# A nanobody against acyl carrier protein

A glutamate projects from a helix of acyl carrier protein, with further acidic residues on either side and a patch of nonpolar side chains nearby. This surface is the site for the 123-residue nanobody examined here. All structures and binding outcomes are computed, with no measured affinities behind them.

Target sequence: MNMADDVRELLKKHFWEMADDSSLSTGKQSTLPEDACEFFEEYAEKFHVDMASFNFRRYFPNEGIRFLPNAILPKYLQTDHHEPEPLTVNMLIESAKAGRWLYG

Starting nanobody: QVQLVESGGGLVQAGGSLRLSCTASGRTVSDMYMAWFRQAPGKERDRVSAIYRYIQVTWYHDSVKGRFTISRDNAKNTVYLQMNSLKPEDTAVYYCAASSRFFGRREDGYAYWGQGTQVTVSS

Residues are numbered sequentially along each chain, not by an antibody scheme. The glutamate is the target's Glu41, and the patch comprises its Cys37, Phe40, Met51, Phe54 and Phe56. Every mutation is in the nanobody, and each variant is built from and compared with the running best, initially the starting design.

## Y52K, I55K and G104K

In CDR2, Tyr52 rests against the target's Cys37 and Glu41, while Ile55 reaches into the nonpolar patch. Gly104 in CDR3 only grazes the target's Glu38. With all three changed to lysine, the variant ranks far lower and has no reliable pose. Burying a charge at position 55 is a plausible cause, though the mutations cannot be separated.

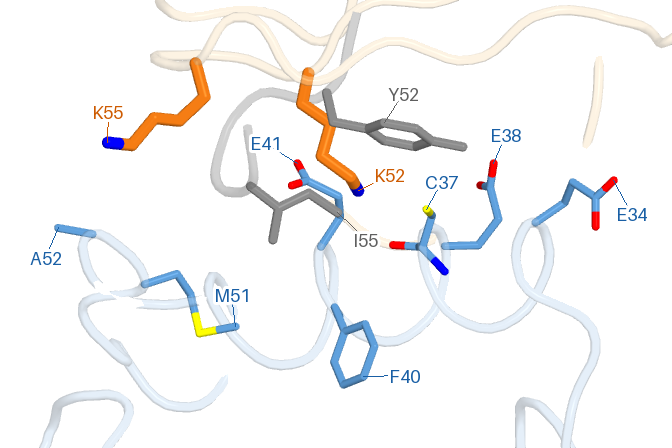
I55K and Y52K (old side chains gray, new ones orange) overlaid on the earlier pose, with target residues including Cys37, Phe40 and Glu41 in blue. Each close-up shows one of several predicted models, with close polar atoms joined by dashes; only those that persist from model to model count as bonds in the text.

## R53H

Arg53 in CDR2 hydrogen-bonds through its backbone to the target's Glu41. Histidine here is predicted to be very harmful, leaving no dependable pose. A backbone bond does not explain this, but arginine's reach and positive charge may suit the acidic helix.

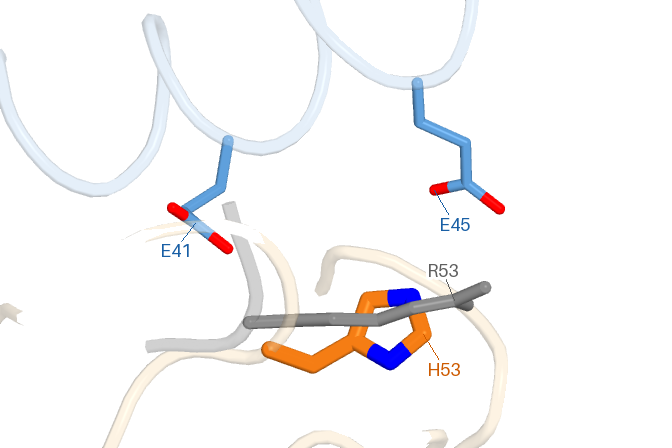
R53H overlaid on the earlier pose, near the target's Glu41 and Glu45.

## Y52W

Tryptophan replaces the tyrosine lying against the target's Cys37 and Glu41. The variant underperforms in silico, and its placement is uncertain. The larger ring may not fit against the helix.

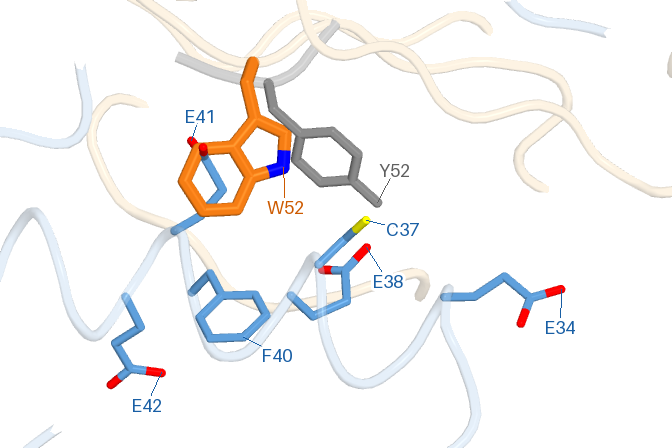
Y52W overlaid on the earlier pose, beside the target's Cys37 and Glu41.

## Y33W, Y54S and S100P

Tyr33 in CDR1 touches the target's Glu41, Tyr54 in CDR2 covers its Glu41, Ala44 and Glu45, and Ser100 in CDR3 brushes its Glu45. The variant is predicted to bind far more weakly, with no settled pose. Added bulk at 33, lost packing at 54 or a stiffened CDR3 could each be responsible.

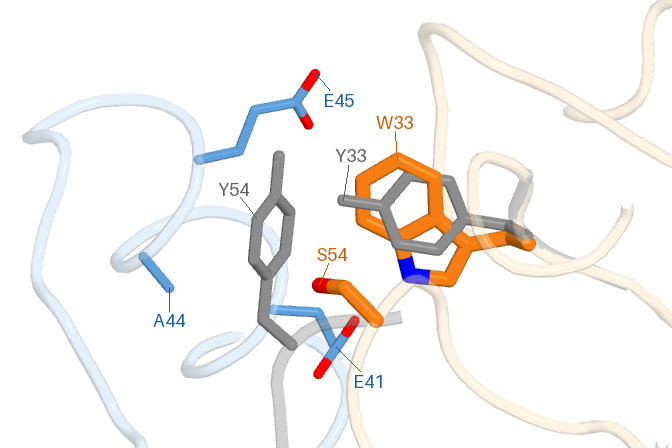
Y54S and Y33W overlaid on the earlier pose, near the target's Glu41, Ala44 and Glu45.

## R53M, R101P and F102W

These mutations alter Arg53, backbone-bonded to the target's Glu41, and two CDR3 residues: Arg101, which skims its Glu45, and Phe102, which lies on its Glu38 and Glu41. The combination ranks far lower and cannot be placed reliably. Removing two positive charges near an acidic surface may contribute, as may the proline.

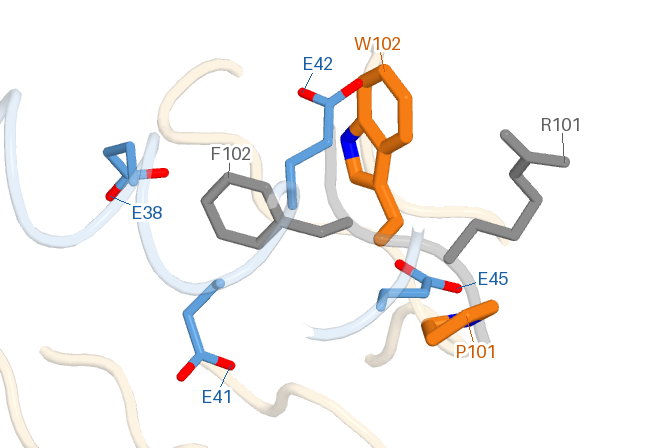
F102W and R101P overlaid on the earlier pose, with the target's Glu38, Glu41 and Glu45.

## I55Y

Ile55 contacts the target's Cys37, Phe40, Glu41, Met51 and Phe54, and its backbone bonds to Glu41. Tyrosine underperforms badly in silico and yields no convincing complex. The pocket is probably too small for the ring.

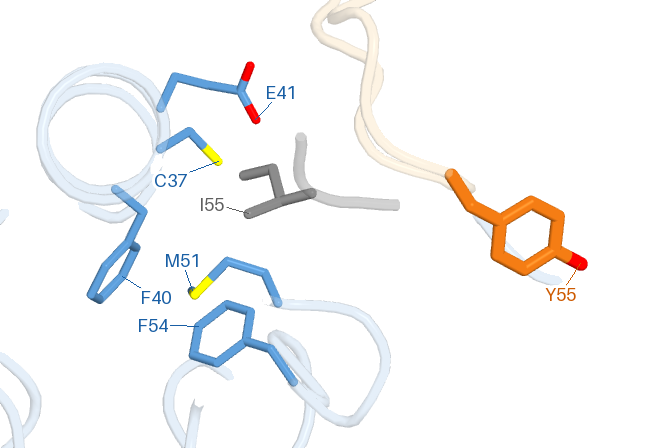
I55Y overlaid on the earlier pose, among the target's Cys37, Phe40, Met51 and Phe54.

## Y33D, Y54L and R101T

Tyr33 touches the target's Glu41, Tyr54 spans its Glu41, Ala44 and Glu45, and Arg101 scarcely reaches its Glu45. The variant is predicted to bind far more tightly and becomes the running best.

Leu54 keeps the tyrosine's contacts, including a backbone bond to the target's Glu41, and Thr101 remains peripheral. Asp33 still touches that glutamate, despite their like charges. The nanobody's Arg53 gains a salt bridge to the target's Glu45, while Ile55 no longer packs against Glu41. Smaller side chains may let the loops settle better, but no single mutation can be credited.

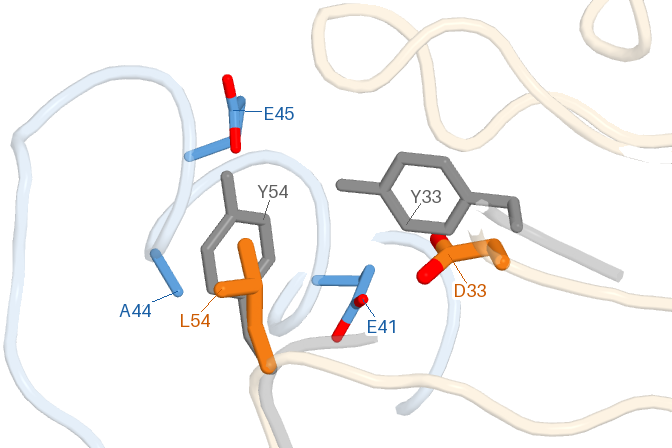
Y54L and Y33D beside the target's Glu41, Ala44 and Glu45.

## W59R

Trp59 in CDR2 leans on the target's Glu34. With arginine in its place, the design ranks far lower. Arg59 forms salt bridges to the target's Glu38 and Glu41, but the nanobody adopts a different pose, so these may come at the expense of the original fit.

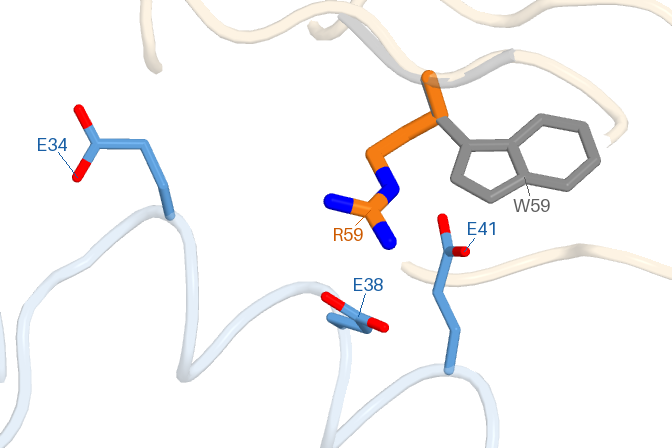
W59R with the old binder overlaid on the new pose, near the target's Glu34, Glu38 and Glu41.

## I55L

Leucine replaces the isoleucine nestled among the target's Cys37, Phe40, Met51 and Phe54. The mutation is predicted to be very harmful, and no trustworthy pose emerges. Since the two residues are isomers, the pocket or the loop apparently depends on isoleucine's branching as well as its hydrophobicity.

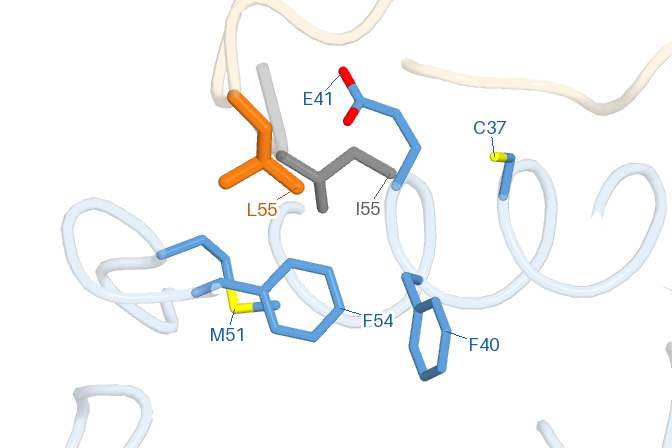
I55L overlaid on the earlier pose, among the target's Cys37, Phe40, Met51 and Phe54.

## F103R

Phe103 in CDR3 makes no lasting contact with the target. The arginine variant outperforms the running best in silico and replaces it. Arg103 makes no lasting contact either, but the nanobody's Arg53 gains a salt bridge to the target's Glu41, and its Val57 packs against the target's Cys37. The benefit seems indirect, perhaps from charge complementarity or a shift in the loop.

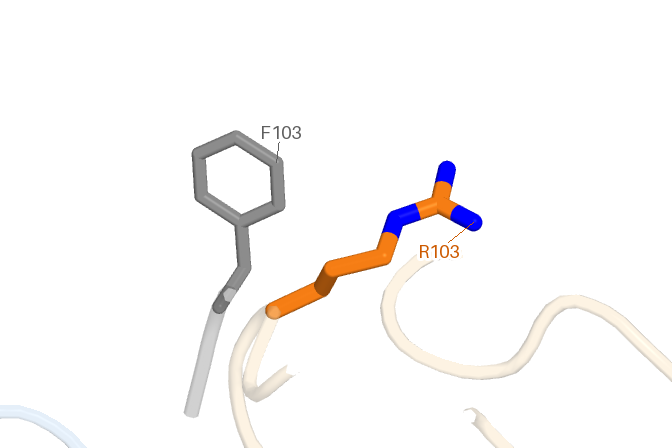
F103R, with no target residue near enough to draw.

## Q56N

Gln56 in CDR2 has no persistent partner on the target. Shortening it to asparagine is predicted to be harmless but no help, and is not carried forward. Asn56 also finds no partner. The salt bridge from the nanobody's Arg53 to the target's Glu41 disappears, suggesting that it is dispensable.

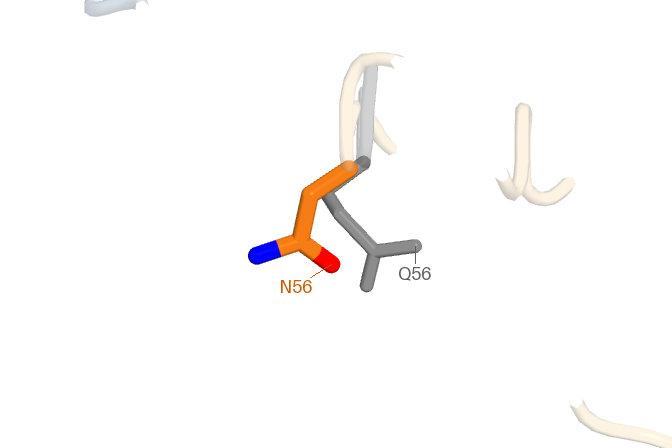
Q56N, with no target residue in drawing range.

## V57A

Val57 in CDR2 sits against the target's Cys37 and Phe56. The alanine variant is predicted to bind more weakly. Ala57 loses both contacts, probably because it is too short, and a new backbone bond from framework Gly66 to the target's Tyr76 does not compensate.

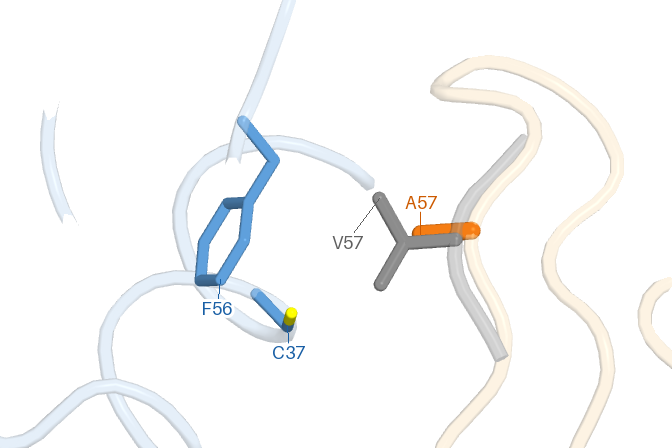
V57A beside the target's Cys37 and Phe56.

## F102M

Phe102 now lies across the target's Glu38, Glu41 and Glu42, with a backbone bond to its Glu45. Methionine ranks lower. It retains only the Glu41 contact, and the nanobody's Arg53 and Arg105 each lose a salt bridge, although its Tyr52 and Gln56 gain hydrogen bonds. A flat ring probably covers the glutamate side chains better than a flexible chain does.

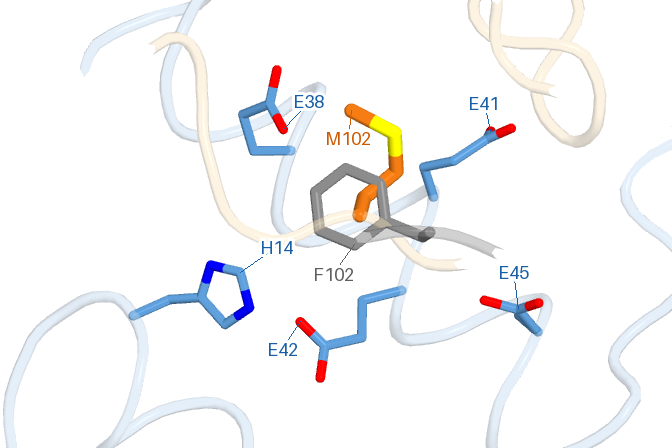
F102M near the target's Glu38, Glu41, Glu42 and Glu45.

## R105S

Arg105 in CDR3 forms salt bridges to the target's Asp35 and Glu38. Serine ranks about the same, so arginine stays. Ser105 touches and hydrogen-bonds to the target's Glu38, which loses its contacts with the nanobody's Arg47 and Tyr52. The salt bridges may be too exposed to solvent to add much.

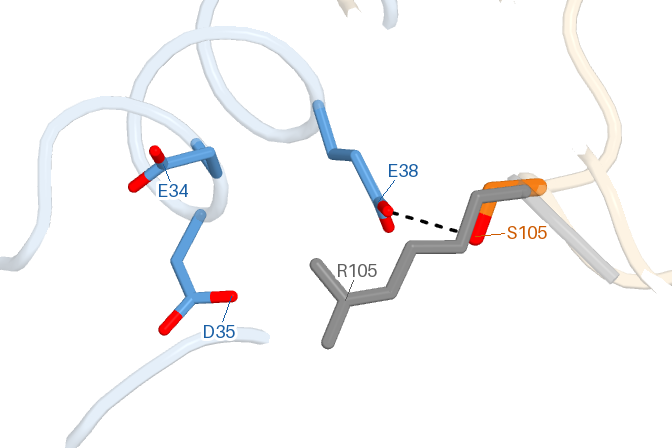
R105S near the target's Glu34, Asp35 and Glu38.

## I55P

Ile55 fills the nonpolar pocket and bonds through its backbone to the target's Glu41. Proline is predicted to bind far more weakly, without a credible pose. It lacks an amide hydrogen and isoleucine's shape, so it probably disrupts both interactions.

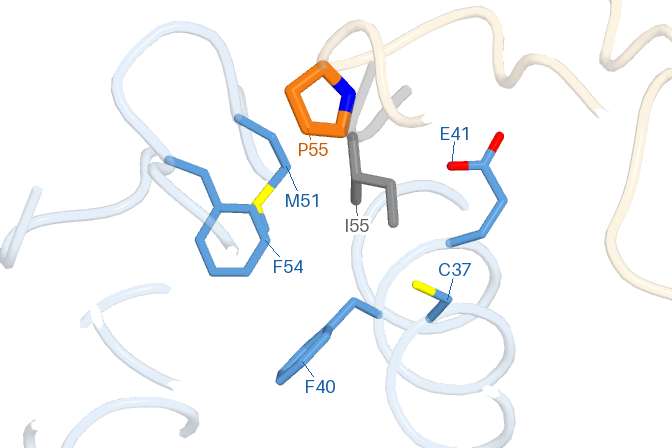
I55P overlaid on the earlier pose, near the target's Phe40, Glu41 and Met51.

## L54I

Leu54 lies along the target's Glu41, Ala44 and Glu45. Isoleucine underperforms in silico. It keeps these contacts and the backbone bond, and even reaches the target's Met51, so the contacts do not explain the decline. Branching near the backbone may strain the loop.

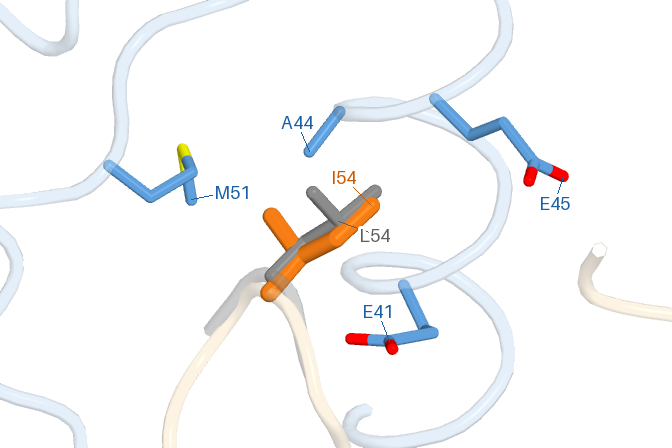
L54I beside the target's Glu41, Ala44, Glu45 and Met51.

## R53K, F102W and R105L

Arg53 forms salt bridges to the target's Glu41 and Glu45, Phe102 covers its Glu38, Glu41 and Glu42, and Arg105 pairs with its Asp35 and Glu38. Together, the mutations are predicted to be harmful. Trp102 preserves the ring's contacts, but Lys53 keeps only its backbone bond, Leu105 merely touches the target's Glu38, and Val57 leaves the target's Cys37. The combined loss of salt bridges may be responsible, though no mutation is isolated.

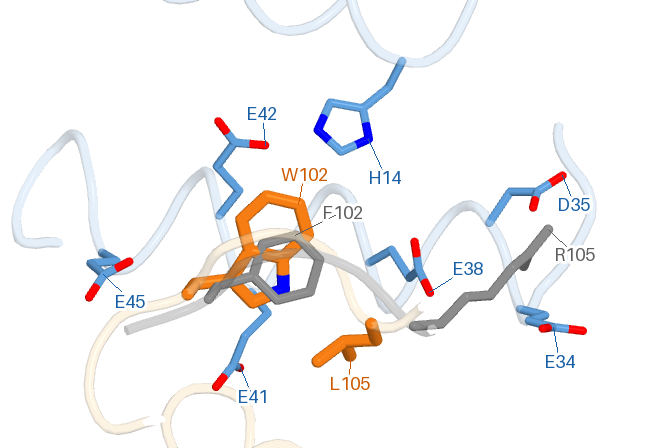
F102W and R105L near the target's Asp35, Glu38, Glu41 and Glu42.

## W59R with Arg103 present

Trp59 still rests on the target's Glu34, and arginine is substituted again. The variant is predicted to bind more tightly and becomes the running best.

Arg59 now forms a salt bridge to the target's Glu34 and touches its Cys37, while the nanobody's Gln56 hydrogen-bonds to the backbone of the target's Met51 and Ala52. Arg47 and Tyr52 lose contact with the target's Glu38, and Arg53 loses its salt bridge to Glu41. Only F103R distinguishes this variant from the earlier W59R, so arginine's value here seems to depend on the background and the resulting pose.

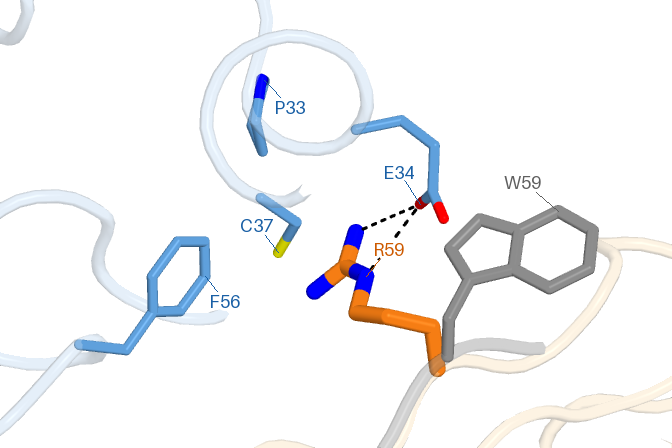
W59R beside the target's Pro33, Glu34, Cys37 and Phe56.

## R105H

Arg105 touches the target's Glu34 and forms salt bridges to its Asp35 and Glu38. The histidine variant ranks lower. His105 keeps only packing and hydrogen bonds with the target's Glu38. Because serine was tolerated earlier, lost charge alone is an incomplete explanation; the ring's shape or the changed background may matter.

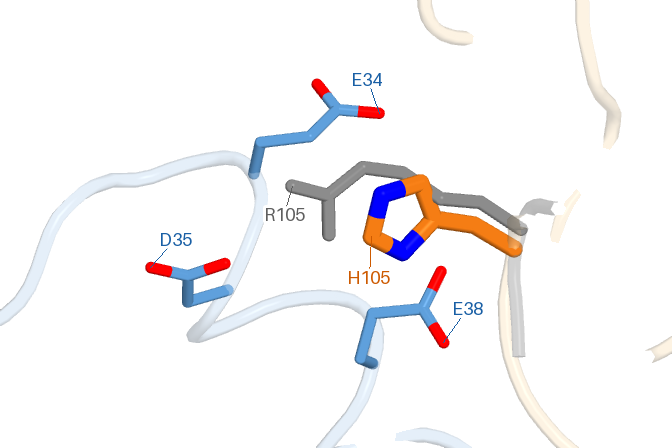
R105H near the target's Glu34, Asp35 and Glu38.

## The resulting design

The best design overall carries Y33D, Y54L, W59R, R101T and F103R. It ranks far higher than the starting nanobody, and its interface is predicted with confidence.

Final sequence: QVQLVESGGGLVQAGGSLRLSCTASGRTVSDMDMAWFRQAPGKERDRVSAIYRLIQVTRYHDSVKGRFTISRDNAKNTVYLQMNSLKPEDTAVYYCAASSTFRGRREDGYAYWGQGTQVTVSS

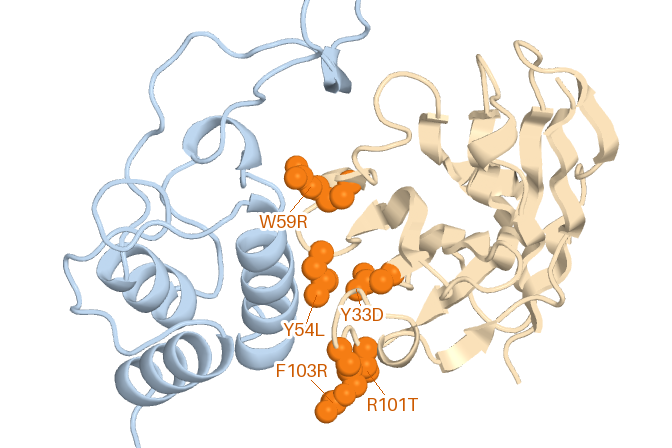
The final complex, with the target in pale blue, the nanobody in pale orange and the side chains that differ from the start as orange spheres.

## What the target wants from a binder

The predictions favor an interface centered on CDR2, whose backbone at positions 53 to 55 hydrogen-bonds to the target's Glu41. Ile55 fills the nonpolar pocket, and none of the replacements tried there is tolerated. Around it, the preferred nanobody residues are Tyr52 against the helix, the long, cationic Arg53, Leu54 over the target's Ala44, and Val57 reaching the target's Phe56.

Along the acidic helix, the models favor an aromatic ring at nanobody position 102 and arginine at 59 facing the target's Glu34, the latter only with Arg103 present. Position 105 suits arginine, with serine comparable in the background where it was tested. Asp33 and Thr101 are supported only in combination with Leu54.

The changes to avoid are reshaping position 55, enlarging 52, shrinking 57, and placing histidine at 53 or 105, isoleucine at 54 or methionine at 102. Added positive charge is no general remedy on this acidic surface: it is predicted to help only where the fit of CDR2 is preserved.